Sequence changes in a nanobody against a Listeria DUF2577 domain-containing protein

The target was a DUF2577 domain-containing protein from Listeria, possibly a single domain of it: MKKQIQSIVKGVLNSEVLADFVPGEILNIAPLSVKINDNDKLILSGEQVQITEGFMERGPVEGDRVLCARLKGGQLFVVLDRLI

The starting nanobody, numbered sequentially rather than by an antibody scheme, was: DVQLVESGGGLVQPGGSLRLSCAASGFTSSSYAMGWFRQAPGKEREFIGAITLKSGFTYYAVSEKGRFTISRDNSKNTLYLQMNSLRPEDTAVYYCAAPGSKLFSLDKPSGYDYWGQGTLVTVSS

A model of the two together, with the target as the first chain:
């Protein structure tokens, strides 16, 4: 899983696409709240952040280090999976 | 279509316990979670918690202090809410809910397309 995520990130960097993948930390699940780039001033919640069904079925918890996709110019972040 | 029917509400004394049930039918293979909400008079619906249907992970509202437990019967589409140490402020109509085909927010009513009619819980002396 970590190797698959690393491969995806490398592919984005090589494509000249401006899509961002950023690390985060889950602060809470319900409501979903995620701190981006270890920045206490960049905490996302509400409609700003979503999570994939697949990751939900793997039991995300507070403190999980995660990979997030930044969409719509930063208006939406999607939590993809746990980083190990 | 998904149909949800809550039951088990009633009058209970402070400090008491009550177990709510939610009978579900019409789920598709794409159904992935169920949630419990409540609505006190004059207030908006409040998230209590949710459970994932395949793996059974539970998530509770930040304000929940461990008095409520969500579980599901493995052999059927029945969701439970065990409520302990009940207080008068727990008086509300309790709803179970299920998402549809849209991406959902686990803790917001807007993340759920299907709702039961609710069951009234009154906590009073």
């Amino acid at each position: 899983m970590k190797k698959q995520i690393q491969s995806i990130v490398k592919g984005v960097l090589n494509s000249e696409v401006l899509a961002d993948f950023v690390p985060g930390e889950i602060l809470n699940i319900a409501p979903l709240s995620v701190k981006i780039n270890d920045n206490d001033k960049l905490i996302l919640s509400g409609e700003q952040v979503q999570i994939t069904e697949g990751f939900m079925e793997r039991g995300p918890v507070e403190g999980d280090r995660v990979l997030c996709a930044r969409l719509k110019g930063g208006q939406l972040f999607v939590v993809l999976d746990r980083l190990i | 279509d998904v149909q949800l029917v809550e039951s088990g509400g009633g009058l209970v004394q402070p400090g008491g316990s009550l177990r709510l049930s939610c009978a579900a039918s019409g789920f598709t293979s794409s159904s992935y979670a169920m949630g419990w909400f409540r609505q006190a008079p004059g207030k908006e619906r409040e998230f209590i918690g949710a459970i994932t249907l395949k793996s059974g992970f539970t998530y509770y509202a930040v304000s929940e202090k461990g008095r409520f437990t969500i579980s599901r019967d493995n052999s059927k589409n029945t969701l439970y809410l065990q409520m302990n140490s009940l207080r008068p402020e727990d008086t509300a109509v309790y709803y179970c809910a299920a998402p549809g085909s849209k991406l959902f927010s686990l803790d917001k009513p807007s993340g759920y397309d299907y709702w039961g009619q609710g069951t009234l819980v009154t906590v009073s002396s």

All structures and outcomes here came from computational predictions of the binding interface, and none was measured.

In round 1, giving the binder p.Ser55Tyr and p.Tyr59Leu in CDR2 resulted in a large loss of predicted binding. Ser55 had hydrogen-bonded to target Glu57, while Tyr59 had rested against target Ile29, Met56, Gly59 and Pro60 and bonded to the Pro60 backbone. The variant could not be placed reliably on the target, and either change could have been responsible.

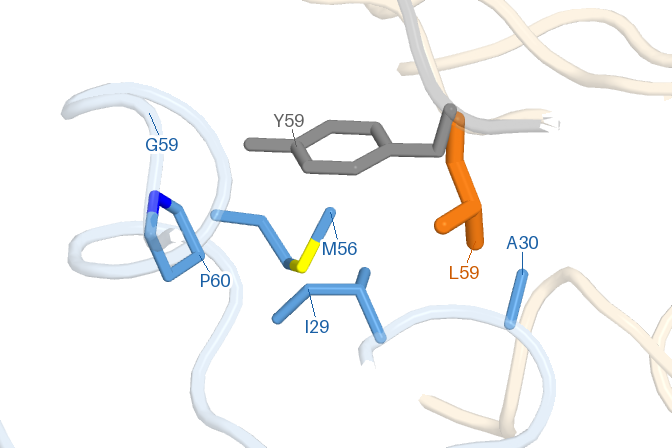
Binder p.Tyr59Leu is overlaid on the earlier pose near target Ile29, Met56 and Pro60, with the old side chain gray, the new one orange and target residues blue. Each close-up shows one of several predicted models, with close polar atoms joined by dashes; the text follows the consensus of the predictions, so the two can differ.

The round 2 variant, p.Thr52Trp in CDR2, had far lower predicted affinity than the running best, still the starting design. Thr52 had fitted against target Met56 and Glu57, hydrogen-bonding to the latter. No dependable pose emerged with tryptophan, whose double ring was probably too large for the space.

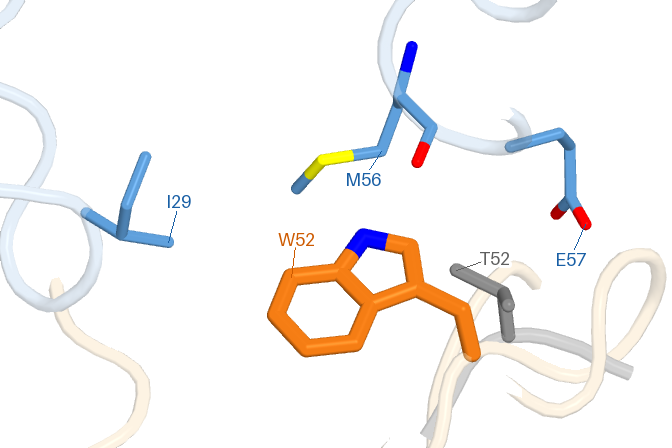
Binder p.Thr52Trp is shown with target Ile29, Met56 and Glu57.

In round 3, p.Ser55Gly in CDR2 with p.Leu103Val in CDR3 seemed highly favorable to predicted binding, and both were carried forward. Gly55 gave up serine's hydrogen bonds to target Glu57, while Val103 kept leucine's contact with target Gln50 and added Val78. Elsewhere, the binder backbone gained bonds from Ala33 and Lys102 to target Glu53 and from Leu53 to target Glu57, although binder Tyr32, Tyr59 and Asp107 lost some contact. The shorter valine may have let the loops settle differently, but its effect was not isolated.

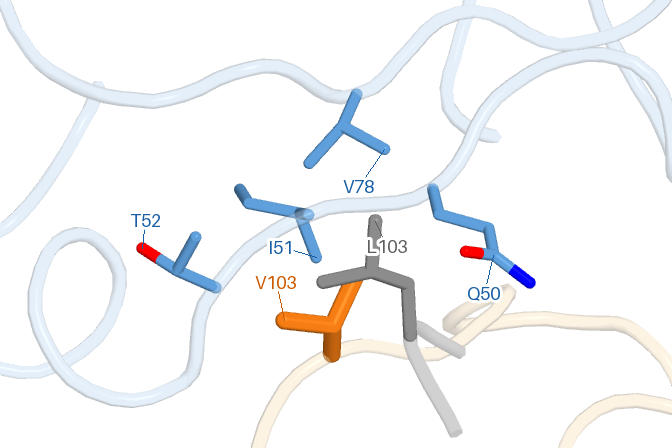
Binder p.Leu103Val is shown near target Gln50 and Val78, with the old binder overlaid on the new pose.

When the binder took on p.Gly55Ser and the CDR3 change p.Lys108Leu in round 4, predicted binding improved, and both were kept. The restored serine again hydrogen-bonded to target Glu57, so glycine had not been needed to sustain the previous gain. Leu108 lay against target Gly46 and Glu47 as lysine had, suggesting that this contact needed no positive charge. Binder Lys54 lost its packing against target Glu57, and binder Ser105 its bond to the target Val49 backbone.

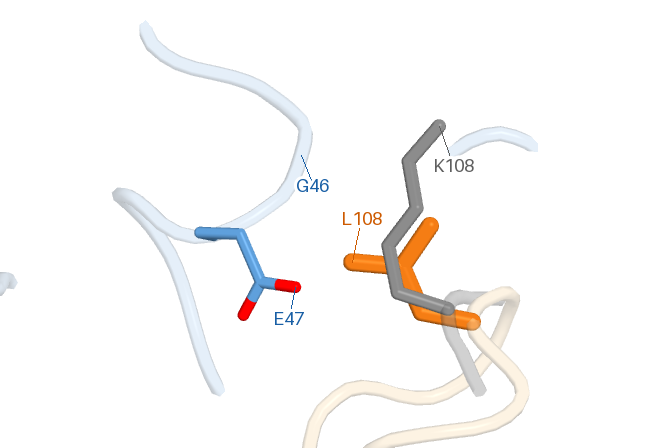
Binder p.Lys108Leu is shown beside target Gly46 and Glu47.

The round 5 variant, p.Asp107Val in CDR3, fell far below the running best in predicted affinity. Asp107 had touched target Pro31 and hydrogen-bonded to the backbone of target Leu32. A valine side chain cannot make that bond, which may explain why the variant had no convincing pose.

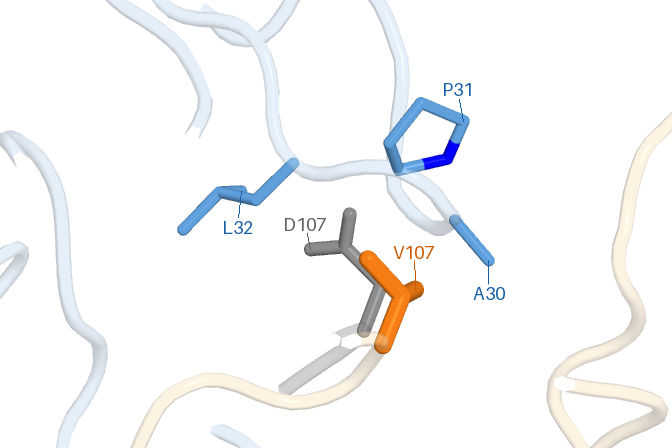
Binder p.Asp107Val is shown with target Ala30, Pro31 and Leu32.

In round 6, p.Tyr59Phe in CDR2 with p.Ser101Ala in CDR3 appeared inconsequential for predicted binding, and neither was kept. Phe59 preserved the packing against target Ile29, Met56 and Pro60 without tyrosine's bond to the Met56 backbone, so the ring probably mattered more than the hydroxyl. Ser101 had only grazed target Glu53, and alanine made no consistent contact.

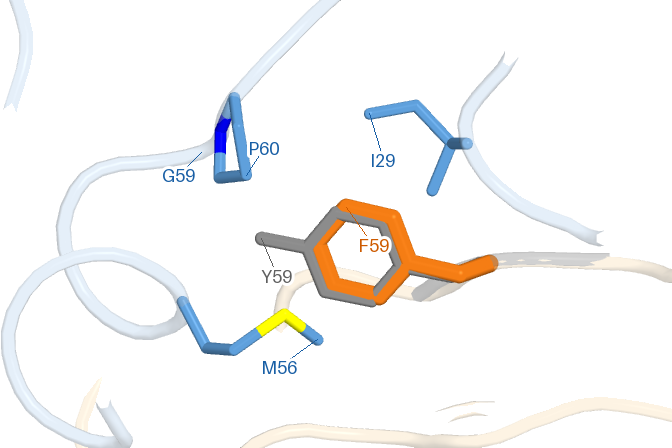
Binder p.Tyr59Phe is shown among target Ile29, Met56, Gly59 and Pro60.

Introducing p.Tyr32Lys into CDR1 in round 7 improved predicted binding and gave a new running best. Tyrosine had only brushed target Glu53 and Glu57, whereas lysine formed a salt bridge with Glu53. Binder Lys102 lost its own bridge to that glutamate, so the contacts explained the gain only partly. Extra positive charge near this acidic helix may have helped.

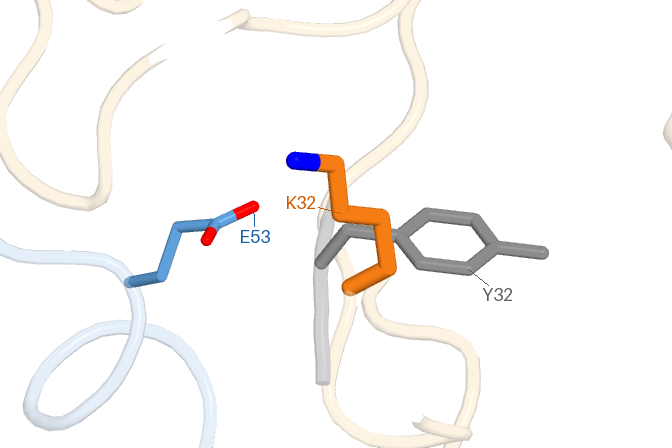
Binder p.Tyr32Lys is shown with target Glu53.

The round 8 variant, p.Lys102Pro in CDR3, was similar to the running best in predicted affinity and was not adopted. Both residues made a backbone-to-backbone hydrogen bond with target Glu53. Proline lacks an amide hydrogen but can still accept a bond at its carbonyl, so this position apparently contributed through its main chain.

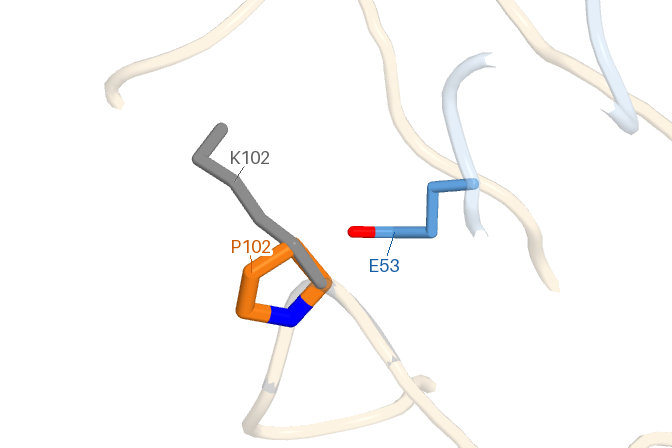
Binder p.Lys102Pro is shown next to target Glu53.

In round 9, p.Ser105Phe in CDR3 seemed favorable to predicted binding and was carried forward. Serine had made only glancing contact with the target, while phenylalanine packed against target Glu47, Val49, Gln50 and Leu76. Covering this partly nonpolar patch probably outweighed the loss of a hydrogen bond between binder Ser110 and target Glu47.

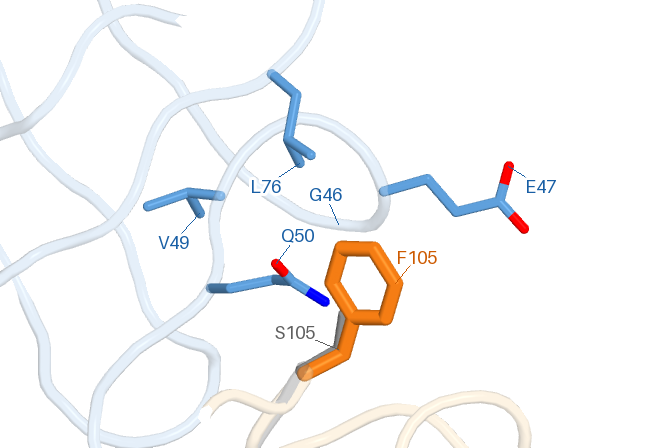
Binder p.Ser105Phe is shown with target Glu47, Val49, Gln50 and Leu76.

Adding p.Ser55Gly and p.Phe105Arg in round 10 resulted in a large loss of predicted binding. Gly55 retained only a backbone bond to target Glu57. Arg105 touched target Leu32 and Gln50 and bonded to the Gly46 and Val49 backbones, but lost the ring's packing against Glu47, Val49 and Leu76. CDR2 gained other contacts with target Glu57, while binder Ala33, Tyr59 and Phe104 lost some of theirs. Since glycine had been tolerated in round 3, arginine was the likelier cause, though it was not tested alone.

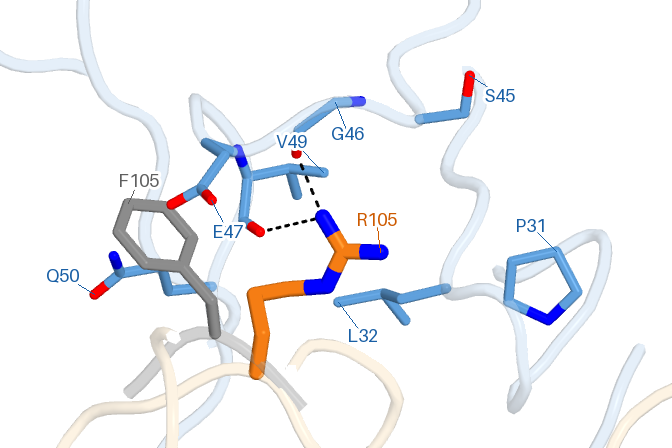
Binder p.Phe105Arg is shown with target Leu32, Gly46, Val49 and Gln50.

The round 11 variant, p.Thr52Arg with p.Phe105Leu, had far lower predicted affinity than the running best. It yielded no trustworthy pose. Arginine may have crowded threonine's site against target Met56 and Glu57, as suspected for tryptophan, and leucine may have covered less of the patch around target Val49 and Leu76.

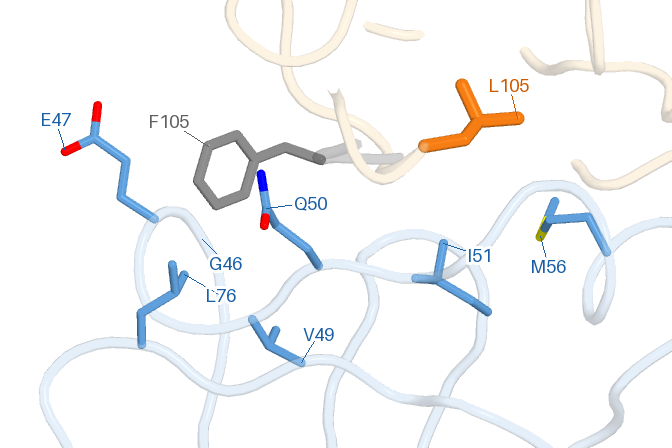
Binder p.Phe105Leu is overlaid on the earlier pose near target Glu47, Val49, Gln50 and Leu76.

In round 12, p.Phe57Met in CDR2 seemed to matter little to predicted binding and was not kept. Binder Phe57 had lain along target Glu57, Arg58 and Gly59, whereas methionine reached only Gly59. Binder Thr52 gained a hydrogen bond to target Glu57, so the lost packing may have been either minor or offset.

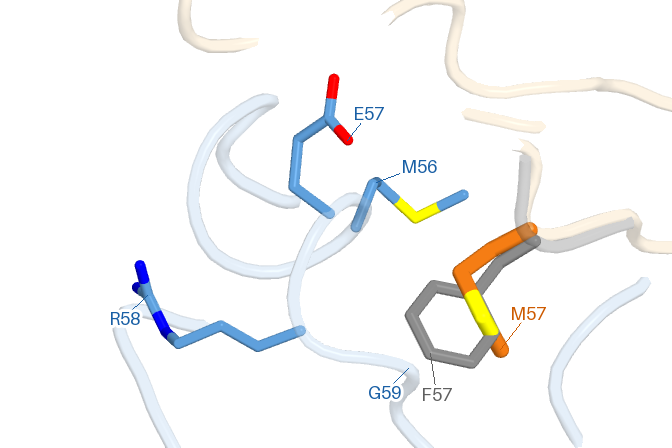
Binder p.Phe57Met is shown with target Glu57, Arg58 and Gly59.

When the binder took on p.Phe104Pro and p.Leu106Phe in CDR3 in round 13, predicted binding dropped sharply. Phe104 had paired its backbone with that of target Ile51 and packed against target Ile51, Glu53 and Met56. Proline hardly reached the target, and the bonds from binder Ala33 and Lys102 to target Glu53 also disappeared. Phe106 kept leucine's contacts with target Ile29 and Met56 and added Ala30 and Ile51. Proline's missing amide hydrogen plausibly broke the pairing, although crowding by Phe106 could not be excluded.

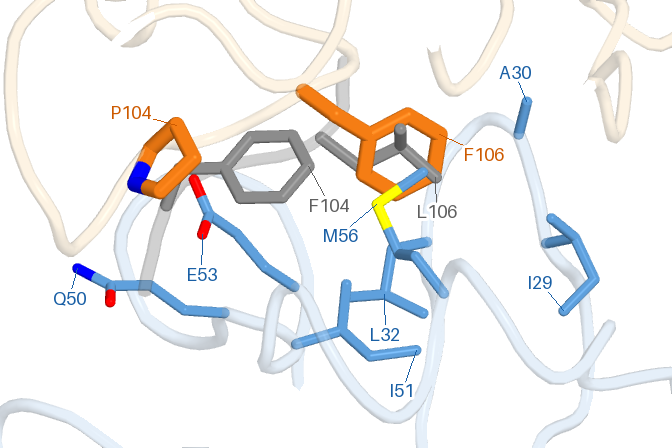
Binder p.Phe104Pro and p.Leu106Phe are shown with target Ile29, Ile51, Glu53 and Met56.

The round 14 variant, p.Ser31Gly with p.Lys32Arg in CDR1, roughly matched the running best in predicted affinity and was not adopted. Old and new residues alike only skimmed target Glu53 and Glu57. The Lys32 salt bridge was no longer evident in the running best, suggesting that nearby positive charge, which arginine preserved, mattered more than a fixed pairing.

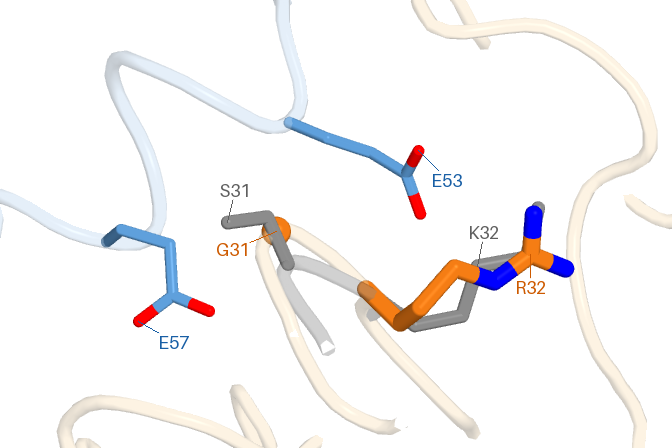
Binder p.Ser31Gly and p.Lys32Arg are shown near target Glu53 and Glu57.

In round 15, p.Ala33Val in CDR1 with p.Phe57Gly in CDR2 appeared neutral for predicted binding, and neither was kept. Val33 retained alanine's backbone bond and packing with target Glu53 and also reached target Met56. Gly57 lost the ring's contacts with target Glu57, Arg58 and Gly59. The changes could each have been neutral or could have cancelled out.

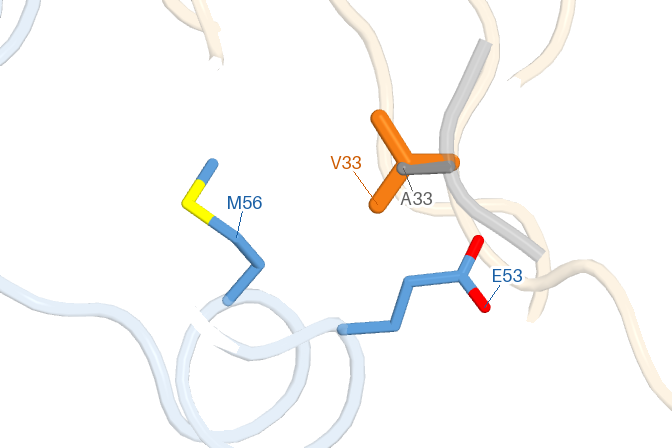
Binder p.Ala33Val is shown with target Glu53 and Met56.

Introducing p.Ala33Val alone in round 16 left predicted binding about the same, and the running best stood. Valine again reached target Met56, and the hydrogen bond from binder Tyr59 moved from the backbone of target Met56 to that of Pro60. With no clear gain from valine, removing the Phe57 ring in the previous round had probably cost little.

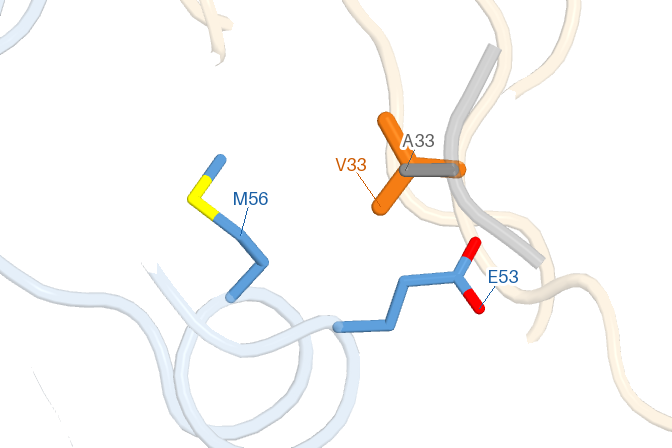
Binder p.Ala33Val alone is shown beside target Glu53 and Met56.

The round 17 variant, p.Val103Thr with p.Leu108Thr, had much lower predicted affinity than the running best. Val103 had rested against target Gln50 and Val78, and Leu108 against target Gly46 and Glu47. The variant could not be positioned with confidence. Putting hydroxyl groups where hydrocarbon had packed may have been costly at either site or both.

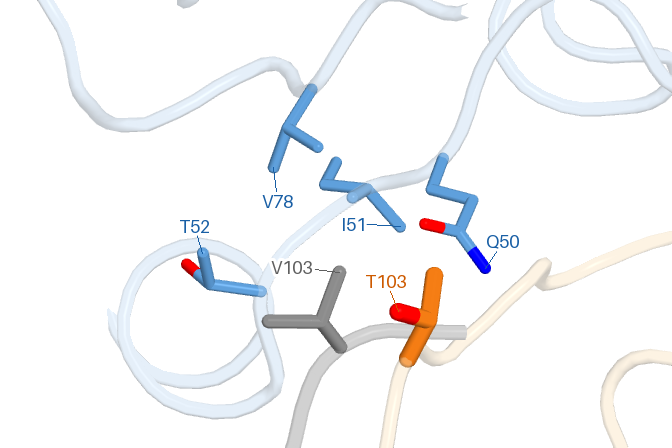
Binder p.Val103Thr is overlaid on the earlier pose near target Gln50 and Val78.

In round 18, p.Phe57Tyr seemed inconsequential for predicted binding and was not kept. Tyrosine lay along target Glu57, Arg58 and Gly59 just as phenylalanine had, and its hydroxyl added no bond to the target. This agreed with the position's tolerance of methionine and glycine.

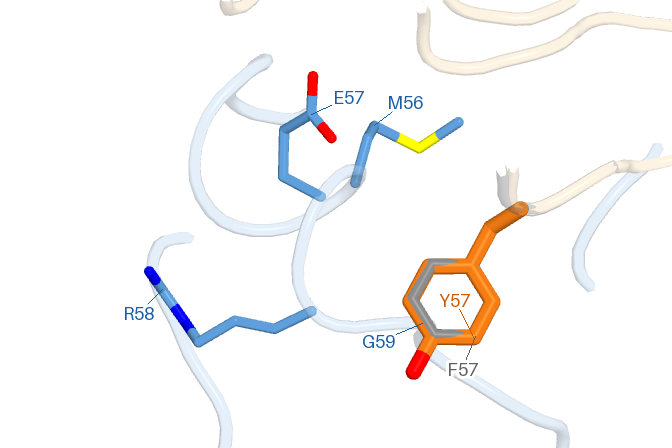
Binder p.Phe57Tyr is shown with target Glu57, Arg58 and Gly59.

Giving the binder p.Thr52Ile in round 19 resulted in a large loss of predicted binding. Threonine had sat against target Met56 and Glu57, and isoleucine gave no reliable pose. Every replacement tried here was larger than threonine, and the Thr52 hydrogen bond came and went between designs, so limited room was the simpler explanation, though the hydroxyl may also have mattered.

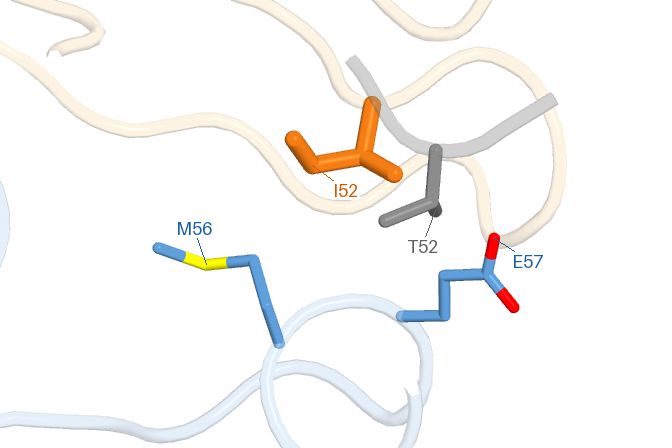
Binder p.Thr52Ile is shown with target Met56 and Glu57.

The best design overall came from round 9. It carried p.Tyr32Lys, p.Leu103Val, p.Ser105Phe and p.Lys108Leu and was predicted to bind far better than the start: DVQLVESGGGLVQPGGSLRLSCAASGFTSSSKAMGWFRQAPGKEREFIGAITLKSGFTYYAVSEKGRFTISRDNSKNTLYLQMNSLRPEDTAVYYCAAPGSKVFFLDLPSGYDYWGQGTLVTVSS

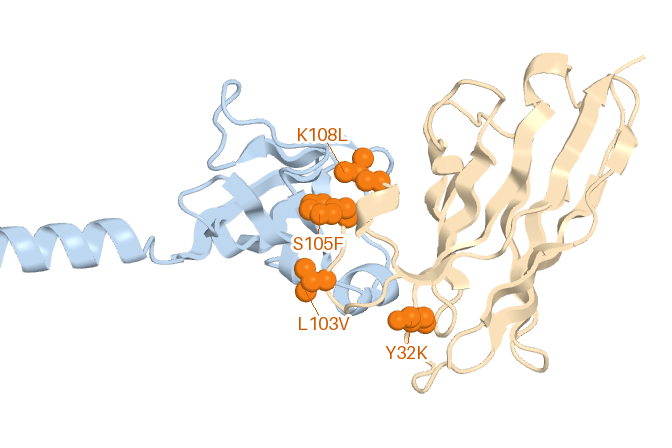
The final complex is shown with the target pale blue, the binder pale orange and the side chains that differ from the start as orange spheres.

The predictions favored a binder whose CDR3 carried much of the interface, pairing its backbone at positions 102 and 104 with target Glu53 and Ile51. Around that pairing they favored nonpolar side chains: valine at 103 against target Gln50 and Val78, phenylalanine at 104 and 105, and leucine at 106 and 108. Of these, only the benefit of Phe105, beside target Val49 and Leu76, was isolated. Position 107 was best left as aspartate, able to bond to the target Leu32 backbone.

Facing the target's acidic helix, the predictions favored a positive residue at binder position 32, a small threonine at 52, a small residue such as serine at 55 and an aromatic ring at 59. Positions 31, 33, 57, 101 and 102 tolerated the replacements tried. The predictions argued against larger residues at 52 and valine at 107 and, less certainly because they came in pairs, against tyrosine at 55, leucine at 59, proline at 104, arginine at 105 and threonine at 103 or 108.